The binder covered a mostly helical surface of a PIK-related kinase FAT domain-containing protein from Hortaea werneckii, where leucines and aromatic side chains lay among arginines and other polar residues. All structures here were modelled, and all effects on binding were computed from those models rather than measured.

Target sequence: MTNPTSEEQRIAVCKTSLNQINLMLRGSPESWRNYIPLGRSIIAHIDATTLMQQPERTTEQAWMIAGLQRLAFADQDNSSVNDIATWCTSKWQAIYQREPTNVAAMRGIGQSWLSRAAPSLARINQSYSNISTNSRTAPPIASSEDENLTVAQLTDAERRVGLADYVEARGYLQAASEYWERAVAAAPAQRVLSGDLLVTVMYRKTHEQCKSNIY

Starting 70-residue minibinder: MISYSELLDLIVLGMTPRQLRRFRQIQRAIRLVFRDDSPEEVRFYEVLVALHLNPDYTLEEGRAAARRRR

A model of the two together, with the target as the first chain:
Amino acid sequence: MTNPTSEEQRIAVCKTSLNQINLMLRGSPESWRNYIPLGRSIIAHIDATTLMQQPERTTEQAWMIAGLQRLAFADQDNSSVNDIATWCTSKWQAIYQREPTNVAAMRGIGQSWLSRAAPSLARINQSYSNISTNSRTAPPIASSEDENLTVAQLTDAERRVGLADYVEARGYLQAASEYWERAVAAAPAQRVLSGDLLVTVMYRKTHEQCKSNIY
Amino acid sequence: MISYSELLDLIVLGMTPRQLRRFRQIQRAIRLVFRDDSPEEVRFYEVLVALHLNPDYTLEEGRAAARRRR
């Protein structure tokens, strides 16, 4: 039998370290990059324990995953920190498979879909801006063949990027919405209402009444 | 009750200028992608993204702001 006291000491150190990350995210979130090595260290140490495999400790698991996920999304200008985000998604999915009505897991999976949608949406916005700028530029010089090729090339490139990014963004946001709706539906019964879920519950109840009457 | 549009305005009030600029870029993309969907669904997607970009938004801030708007 492994030494349970040693494992619990490792878990306690990981929780203390994660609390420091949570304090940073609330007080000085611009420092997030300095904490990425700590986040990776927490993951490595937690993976060396059995914590994530103990179904009776789901609340502790959810707390740890949520903090690491906030760290993974801390860069407002870039995509998530990929390895940390992937680890979090994997652990949320494990909780969700074990407890299909777990509100924290559904919300966490929904947030992972939102983070994946952001780069696609940014590319769509950039493509739109590029086409608007090019449409306002001076007319091209040369023959109608050169003009048609340039316009056709720009339109075709924008269309191809737009179609792929459209499909990704639409799919990712719809998936995020589905998980958020499941979390909202399950939250009152479990009496687990965070601020963002409670506000959404207030609006979803009004919206669902409207939607039901339409559909 | 407050609409998704009103909720969005409340969340946006708490954003830094950097957060707001990024939200507005993403918001424009959402409206392009979902231009054929109902406005309420589009506002809901915008609220989800706004909460994602402003993770420190709290229920008490939302309730207080909503109460002041009445």
């Amino acid at each position: 039998m492994t030494n349970p006291t040693s494992e619990e000491q490792r878990i306690a150190v990981c929780k203390t370290s994660l609390n420091q990350i949570n304090l940073m995210l609330r007080g000085s979130p611009e420092s997030w990059r300095n904490y990425i090595p700590l986040g990776r260290s927490i993951i490595a140490h937690i993976d060396a324990t059995t914590l994530m495999q103990q179904p009776e400790r789901t609340t502790e698991q959810a707390w740890m995953i949520a903090g690491l996920q906030r760290l993974a999304f801390a860069d407002q200008d870039n995509s998530s920190v990929n390895d940390i985000a992937t680890w979090c998604t994997s652990k949320w999915q494990a909780i969700y498979q074990r407890e299909p009505t777990n509100v924290a897991a559904m919300r966490g999976i929904g947030q992972s879909w939102l983070s994946r949608a952001a780069p696609s949406l940014a590319r769509i916005n950039q493509s739109y801006s590029n086409i608007s700028t090019n449409s306002r530029t001076a007319p091209p010089i040369a023959s109608s063949e050169d003009e048609n090729l340039t316009v056709a090339q720009l339109t075709d490139a924008e269309r191809r990027v737009g179609l792929a990014d459209y499909v990704e963004a639409r799919g990712y946001l719809q998936a995020a919405s589905e998980y958020w709706e499941r979390a909202v539906a399950a939250a009152p019964a479990q009496r687990v209402l965070s601020g963002d879920l409670l506000v959404t519950v207030m609006y979803r109840k009004t919206h669902e009444q409207c939607k039901s009457n339409i559909y | 009750m407050i609409s998704y549009s009103e909720l969005l305005d409340l969340i946006v009030l708490g954003m830094t200028p950097r957060q707001l600029r990024r939200f507005r870029q993403i918001q424009r993309a959402i409206r392009l992608v979902f231009r054929d969907d109902s406005p309420e669904e589009v506002r809901f997607y915008e609220v989800l993204v706004a909460l994602h970009l402003n993770p420190d938004y709290t229920l008490e801030e939302g309730r207080a702001a909503a109460r002041r708007r009445r």

The binder's second helix lay along target Leu121, Ile124 and Tyr128, and its third along Leu114, Ser177 and Trp180. Each variant was made from the best binder so far, called the reference, and compared with it.

Mutating glutamate 40 to asparagine increased predicted affinity greatly. In the third helix, Glu40 had hydrogen-bonded to target His207, which the shorter, neutral asparagine only grazed. Binder Val33 gained packing against target Ile124, but these contacts did not readily explain so large an effect. This variant became the reference.

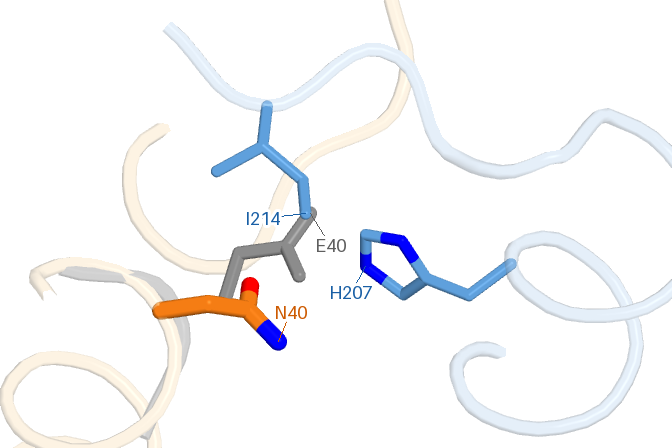
Glutamate 40 to asparagine beside target His207 and Ile214, with the old side chain gray, the new one orange and target residues blue. Only one of the repeated predictions is pictured each time, with dashes for its possible hydrogen bonds; the text goes by what most predictions agree on, which may be fewer bonds.

A variant combining glutamine 25 to glutamate, isoleucine 26 to glutamine and asparagine 40 back to glutamate outperformed the reference in silico. On the second helix, Glu25 settled more fully against target Asn125, while Gln26 kept isoleucine's contact with target Leu121. The restored Glu40 had no lasting partner, so glutamate itself was apparently tolerable there. All three mutations were carried forward, their separate contributions unknown.

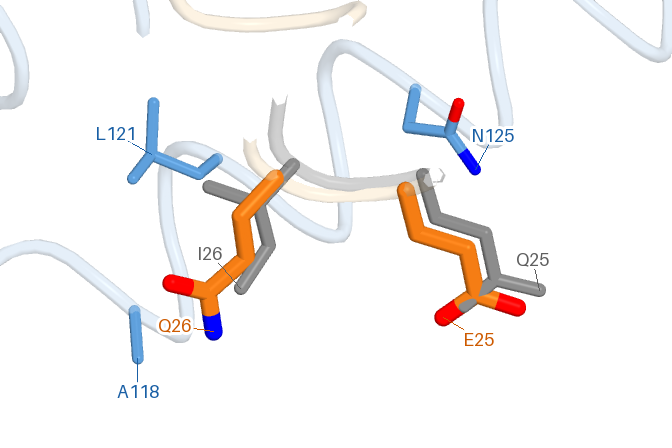
Isoleucine 26 to glutamine and glutamine 25 to glutamate, with target Ala118, Leu121 and Asn125.

Together, glutamine 19 to tyrosine, glutamate 25 to arginine and valine 33 to methionine were computed to be highly unfavorable. No reliable binding mode emerged. Binder Val33 had nestled against target Tyr166 and Arg170, with a backbone hydrogen bond to the arginine. A longer methionine may not have fitted, though the charge reversal at 25 could also have mattered.

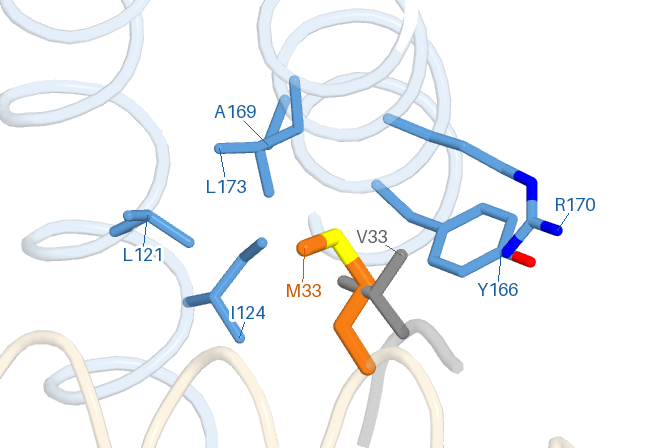
Valine 33 to methionine among target Ile124, Tyr166, Ala169 and Arg170.

For isoleucine 30 to valine, phenylalanine 34 to valine, glutamate 40 to alanine and aspartate 56 to glutamate, the joint predicted effect was negative. Val30 kept target Leu121 but lost Leu173, and Val34 scarcely reached target Arg170 and Leu173, where the ring had rested. Position 56 switched its salt bridge from target Arg70 to Arg26. Thinner hydrophobic cover over Leu173 was a plausible cause.

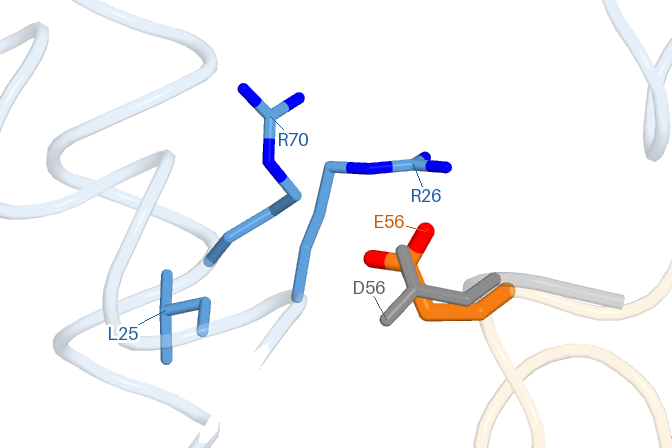
Aspartate 56 to glutamate near target Leu25, Arg26 and Arg70.

With arginine 18 to lysine, alanine 29 to glycine, aspartate 56 to tryptophan and tyrosine 57 to phenylalanine, predicted affinity increased. Loop position 56 traded its salt bridge to target Arg70 for packing against Leu25, Arg26 and Arg70, a setting that can suit a broad aromatic ring. Lys18 gave up arginine's salt bridge to target Asp77, Gly29 only skimmed target Leu121 and Ile124, and position 57 remained without a partner. The binder also shifted, so the source of the gain was unclear. All four mutations entered the reference.

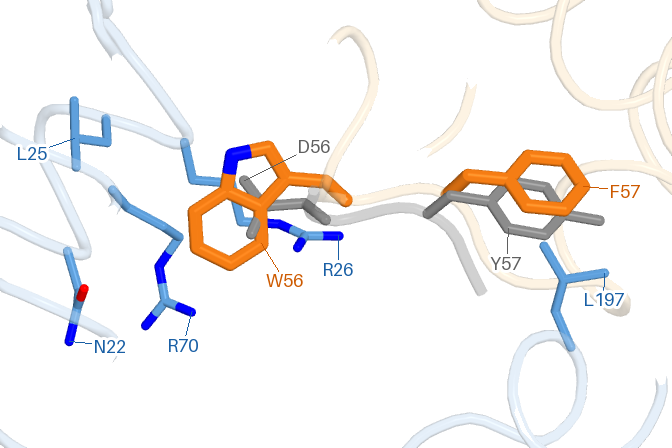
Aspartate 56 to tryptophan and tyrosine 57 to phenylalanine, with target Leu25, Arg26, Arg70 and Leu197.

The variant carrying isoleucine 2 to valine, tyrosine 4 to tryptophan, glutamate 46 to asparagine and leucine 48 to phenylalanine underperformed severely in silico. It could not be placed on the target with confidence. Of the replaced residues, only Leu48 had been well engaged, against target Leu114, Ser177 and Trp180, so a rigid ring may have overfilled that site.

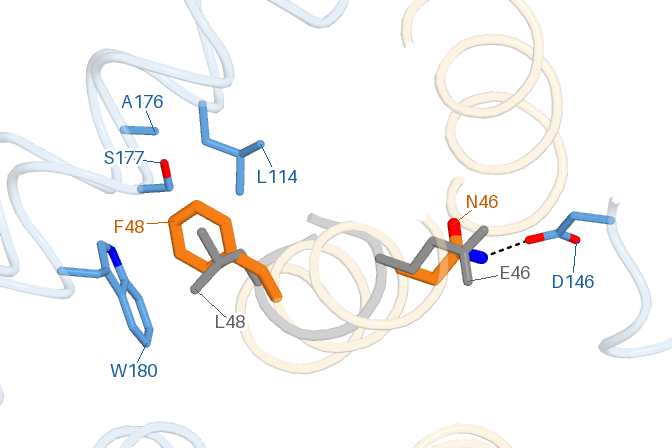
Leucine 48 to phenylalanine and glutamate 46 to asparagine, with target Leu114, Asp146, Ser177 and Trp180.

Arginine 28 to proline, phenylalanine 44 to aspartate, leucine 51 to histidine and phenylalanine 57 to leucine together decreased predicted affinity sharply. The bound arrangement became uncertain. Arg28 had lain against target Asn125 and Tyr128, and Phe44 against target Ser177. Proline could have disrupted the second helix, while aspartate put a charge where a ring had packed.

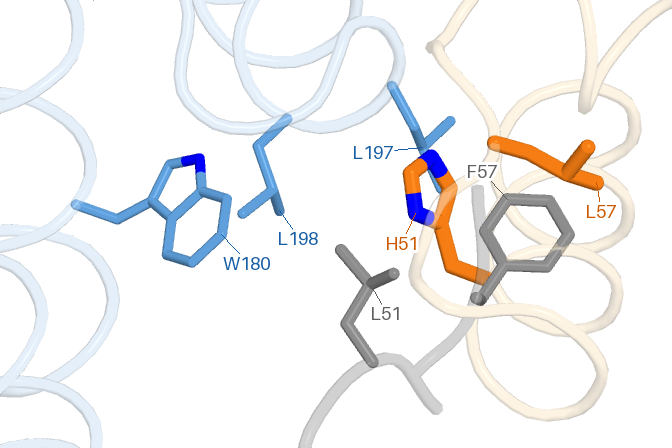
Leucine 51 to histidine and phenylalanine 57 to leucine, overlaid on the reference pose near target Trp180, Leu197 and Leu198.

On its own, glycine 29 to methionine had a strongly negative predicted effect. Methionine pressed against target Leu121, Ile124 and Asn125, adding contact, but the binder moved and its Leu32 lost target Ile124. The second helix probably ran too close to the target here to house a long side chain.

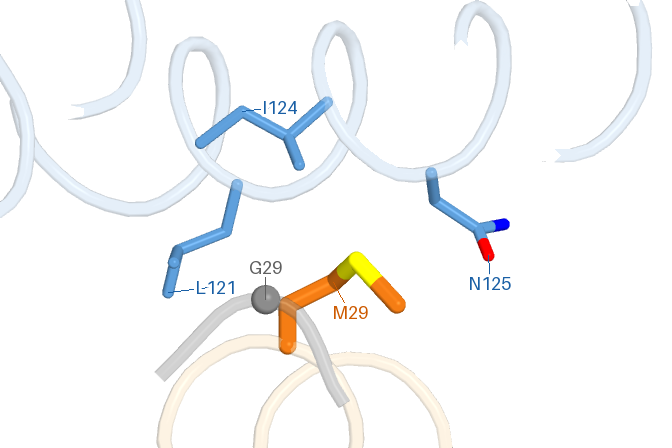
Glycine 29 to methionine facing target Leu121, Ile124 and Asn125.

Combining isoleucine 11 to valine, glycine 29 to alanine, tryptophan 56 to aspartate and alanine 65 to glutamate left predicted affinity about the same. Alanine's methyl group rested on target Leu121 and Ile124, and Asp56 replaced aromatic packing with salt bridges to target Arg26 and Arg70. Positions 11 and 65 stayed off the interface. The arginines seemed to accept either kind of partner, and the reference was retained.

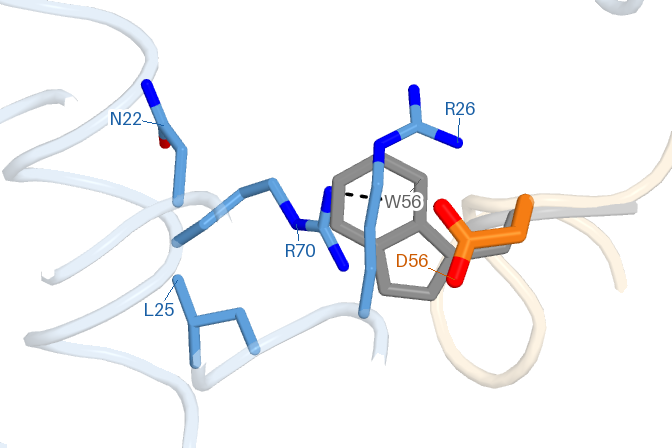
Tryptophan 56 to aspartate beside target Asn22, Leu25, Arg26 and Arg70.

Arginine 24 to glutamate was computed to be roughly neutral and was not kept. Neither side chain at this second-helix position held a steady contact with the target, which probably explained why reversing the charge mattered so little.

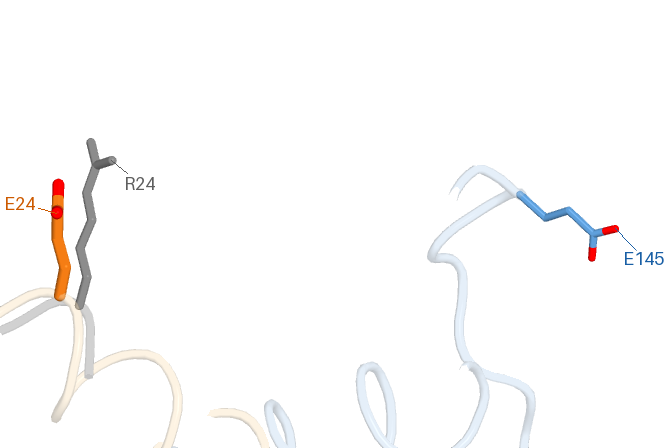
Arginine 24 to glutamate, shown with target Glu145.

The set of arginine 22 to glutamate, arginine 28 to glutamate, leucine 48 to phenylalanine and leucine 51 to alanine underperformed by a wide margin in silico. It gave no dependable complex. Binder Arg22 had hydrogen-bonded to the backbone of target Gln76 and paired with Asp77, which would be expected to repel a glutamate. Crowding at position 48 was another possible cause.

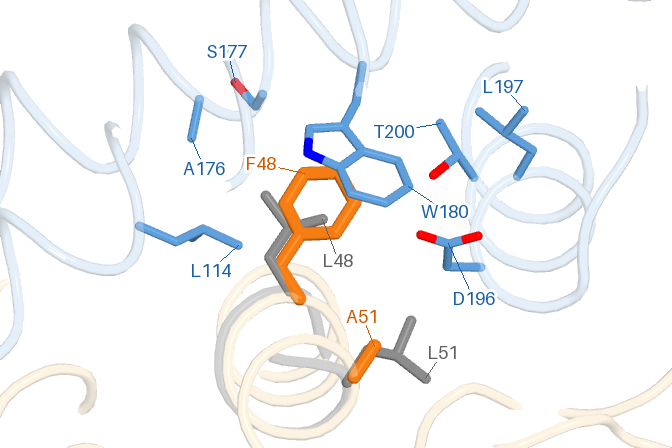
Leucine 48 to phenylalanine and leucine 51 to alanine, with target Leu114, Ser177, Trp180 and Asp196.

Changing aspartate 37 to tyrosine had essentially no predicted effect. This loop residue exchanged a salt bridge with target Arg170 for a hydrogen bond to target Gln174. Neighboring binder Asp36 took over the arginine, which may have offset the loss. The reference kept Asp37.

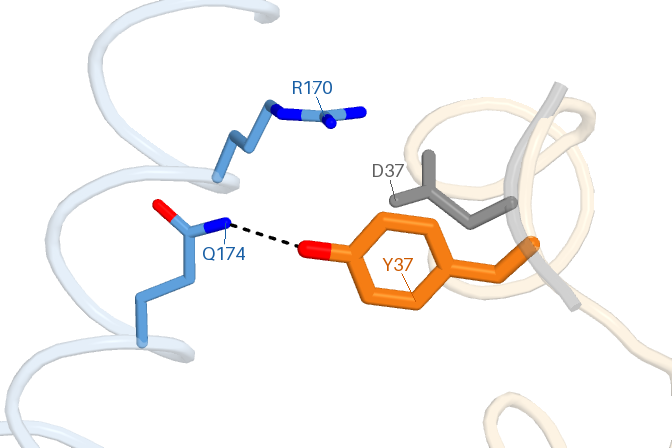
Aspartate 37 to tyrosine near target Arg170 and Gln174.

When arginine 31 to methionine, leucine 32 to phenylalanine, tyrosine 45 to glutamine and leucine 48 to phenylalanine were combined, predicted affinity decreased steeply. The new contacts could not be trusted. Leu32 had fitted among target Ile124, Tyr128, Leu149 and Tyr166, and Tyr45 had covered target Leu173, Gln174 and Ser177. Enlarging both leucines while removing the tyrosine ring may have spoiled the fit of both contacting helices.

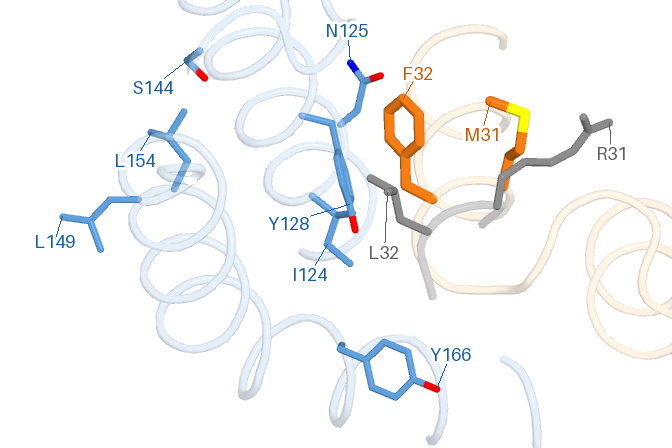
Leucine 32 to phenylalanine and arginine 31 to methionine, with target Ile124, Tyr128, Leu149 and Tyr166.

Leucine 7 to glutamine, phenylalanine 34 to glutamine, valine 47 to arginine and leucine 51 to histidine were jointly computed to be very unfavorable. The binder found no well-defined position. Each mutation made a hydrophobic residue polar, but only Phe34 had made substantial contact, with target Arg170 and Leu173. Losing that ring, or loosening the binder's own core, could have been responsible.

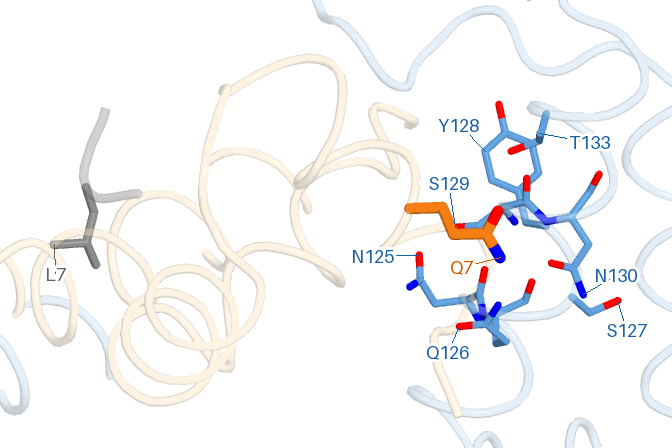
Leucine 7 to glutamine, overlaid on the reference pose with target Asn125, Tyr128, Ser129 and Thr133.

For arginine 35 to methionine, glutamate 40 to leucine and leucine 48 to histidine, the predicted effect was strongly negative. No convincing interface was modelled. Methionine could not have reproduced the salt bridge from loop residue Arg35 to target Glu158, and histidine brought polarity to a position facing target Leu114 and Trp180. Either might have accounted for the loss.

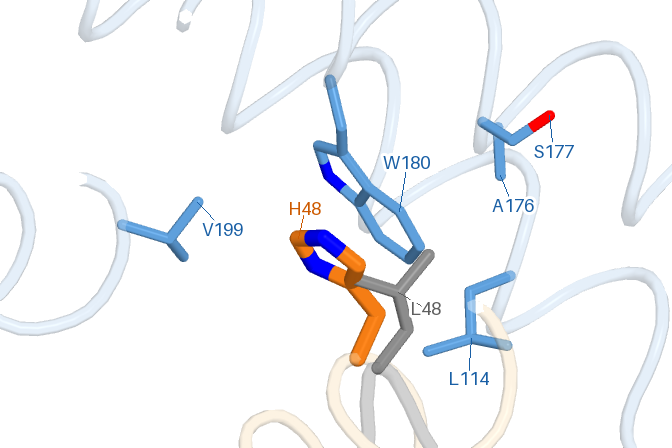
Leucine 48 to histidine among target Leu114, Ala176, Ser177 and Trp180.

A variant with glycine 29 to alanine, arginine 31 to lysine and tryptophan 56 to aspartate performed on a par with the reference in silico. Ala29 again met target Leu121 and Ile124, and Asp56 paired with target Arg26 and Arg70. Where Arg31 had brushed target Glu147, Lys31 formed a salt bridge with target Asp146. The added ion pairs brought no net predicted gain, and the mutations were not adopted.

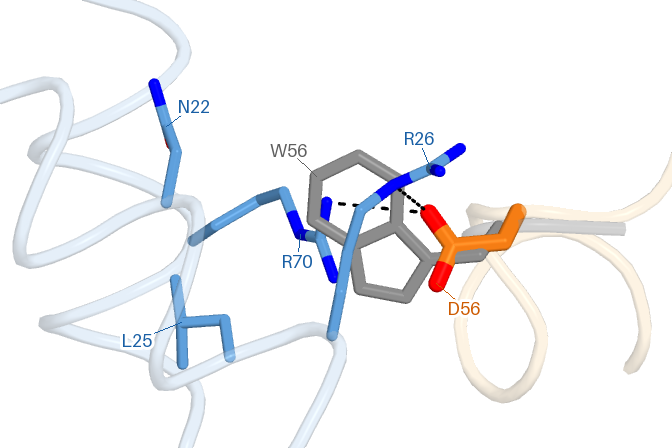
Tryptophan 56 to aspartate, with target Asn22, Leu25, Arg26 and Arg70.

Histidine 52 to tryptophan left predicted affinity essentially unchanged and was not carried forward. From the third helix, the larger ring kept target Phe73 and Leu114 and also reached Gln111, Ser115 and Ala118. Binder Arg22, however, lost its salt bridge to target Asp77, possibly cancelling the extra packing.

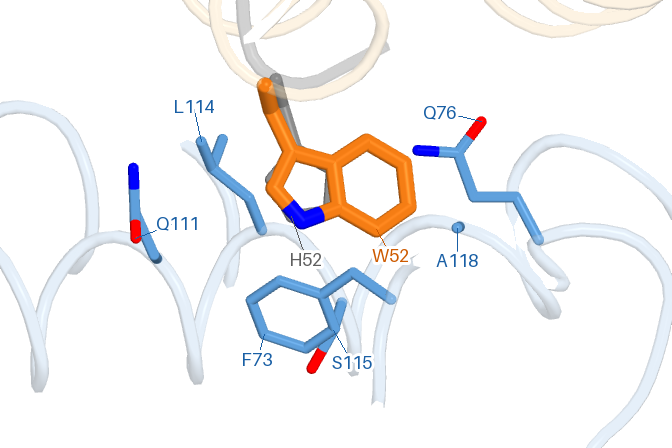
Histidine 52 to tryptophan beside target Phe73, Gln111, Leu114, Ser115 and Ala118.

The best design overall differed from the start by Lys18, Glu25, Gln26, Gly29, Trp56 and Phe57, and it far outperformed the start in silico.

Final sequence: MISYSELLDLIVLGMTPKQLRRFREQQRGIRLVFRDDSPEEVRFYEVLVALHLNPWFTLEEGRAAARRRR

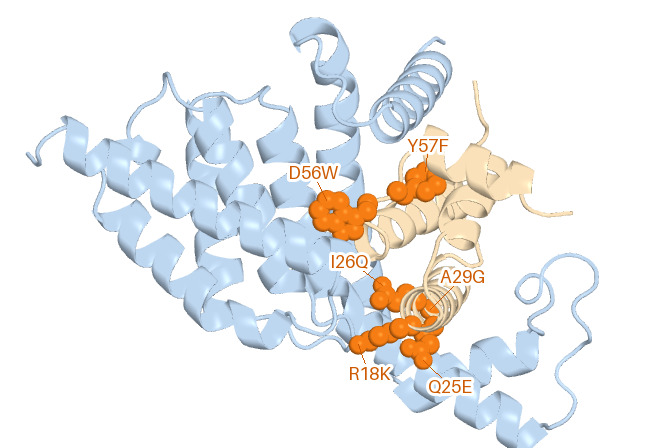
The final complex, with the target pale blue, the binder pale orange and side chains that differ from the start as orange spheres.

The predictions favored a binder whose second helix lay close against target Leu121 and Ile124. The clearest requirement was a small residue at binder position 29, where glycine and alanine were accommodated and methionine alone was very costly. Hydrophobic packing came from binder Leu32, Val33 and Phe34 around target Tyr166, Arg170 and Leu173, from Ile30 on target Leu121, and from Phe44, Tyr45 and Leu48 around target Ser177. Complementary charges bordered this core, with binder Arg22, Arg35 and Asp37 meeting target Asp77, Glu158 and Arg170, respectively. There was latitude for tryptophan or aspartate at binder position 56, histidine or tryptophan at 52, tyrosine at 37, and either charge at 24.

Besides bulk at 29, the predictions disfavored variants that replaced binder Leu48 with a ring, enlarged Leu32 or Val33, removed the aromatics at 34, 44 or 45, or gave up the arginines at 22, 28 or 35. Those mutations always came with others, so each remained a suspected rather than an isolated cause. Across the series, preserving the close fit seemed to matter more to predicted affinity than adding contacts.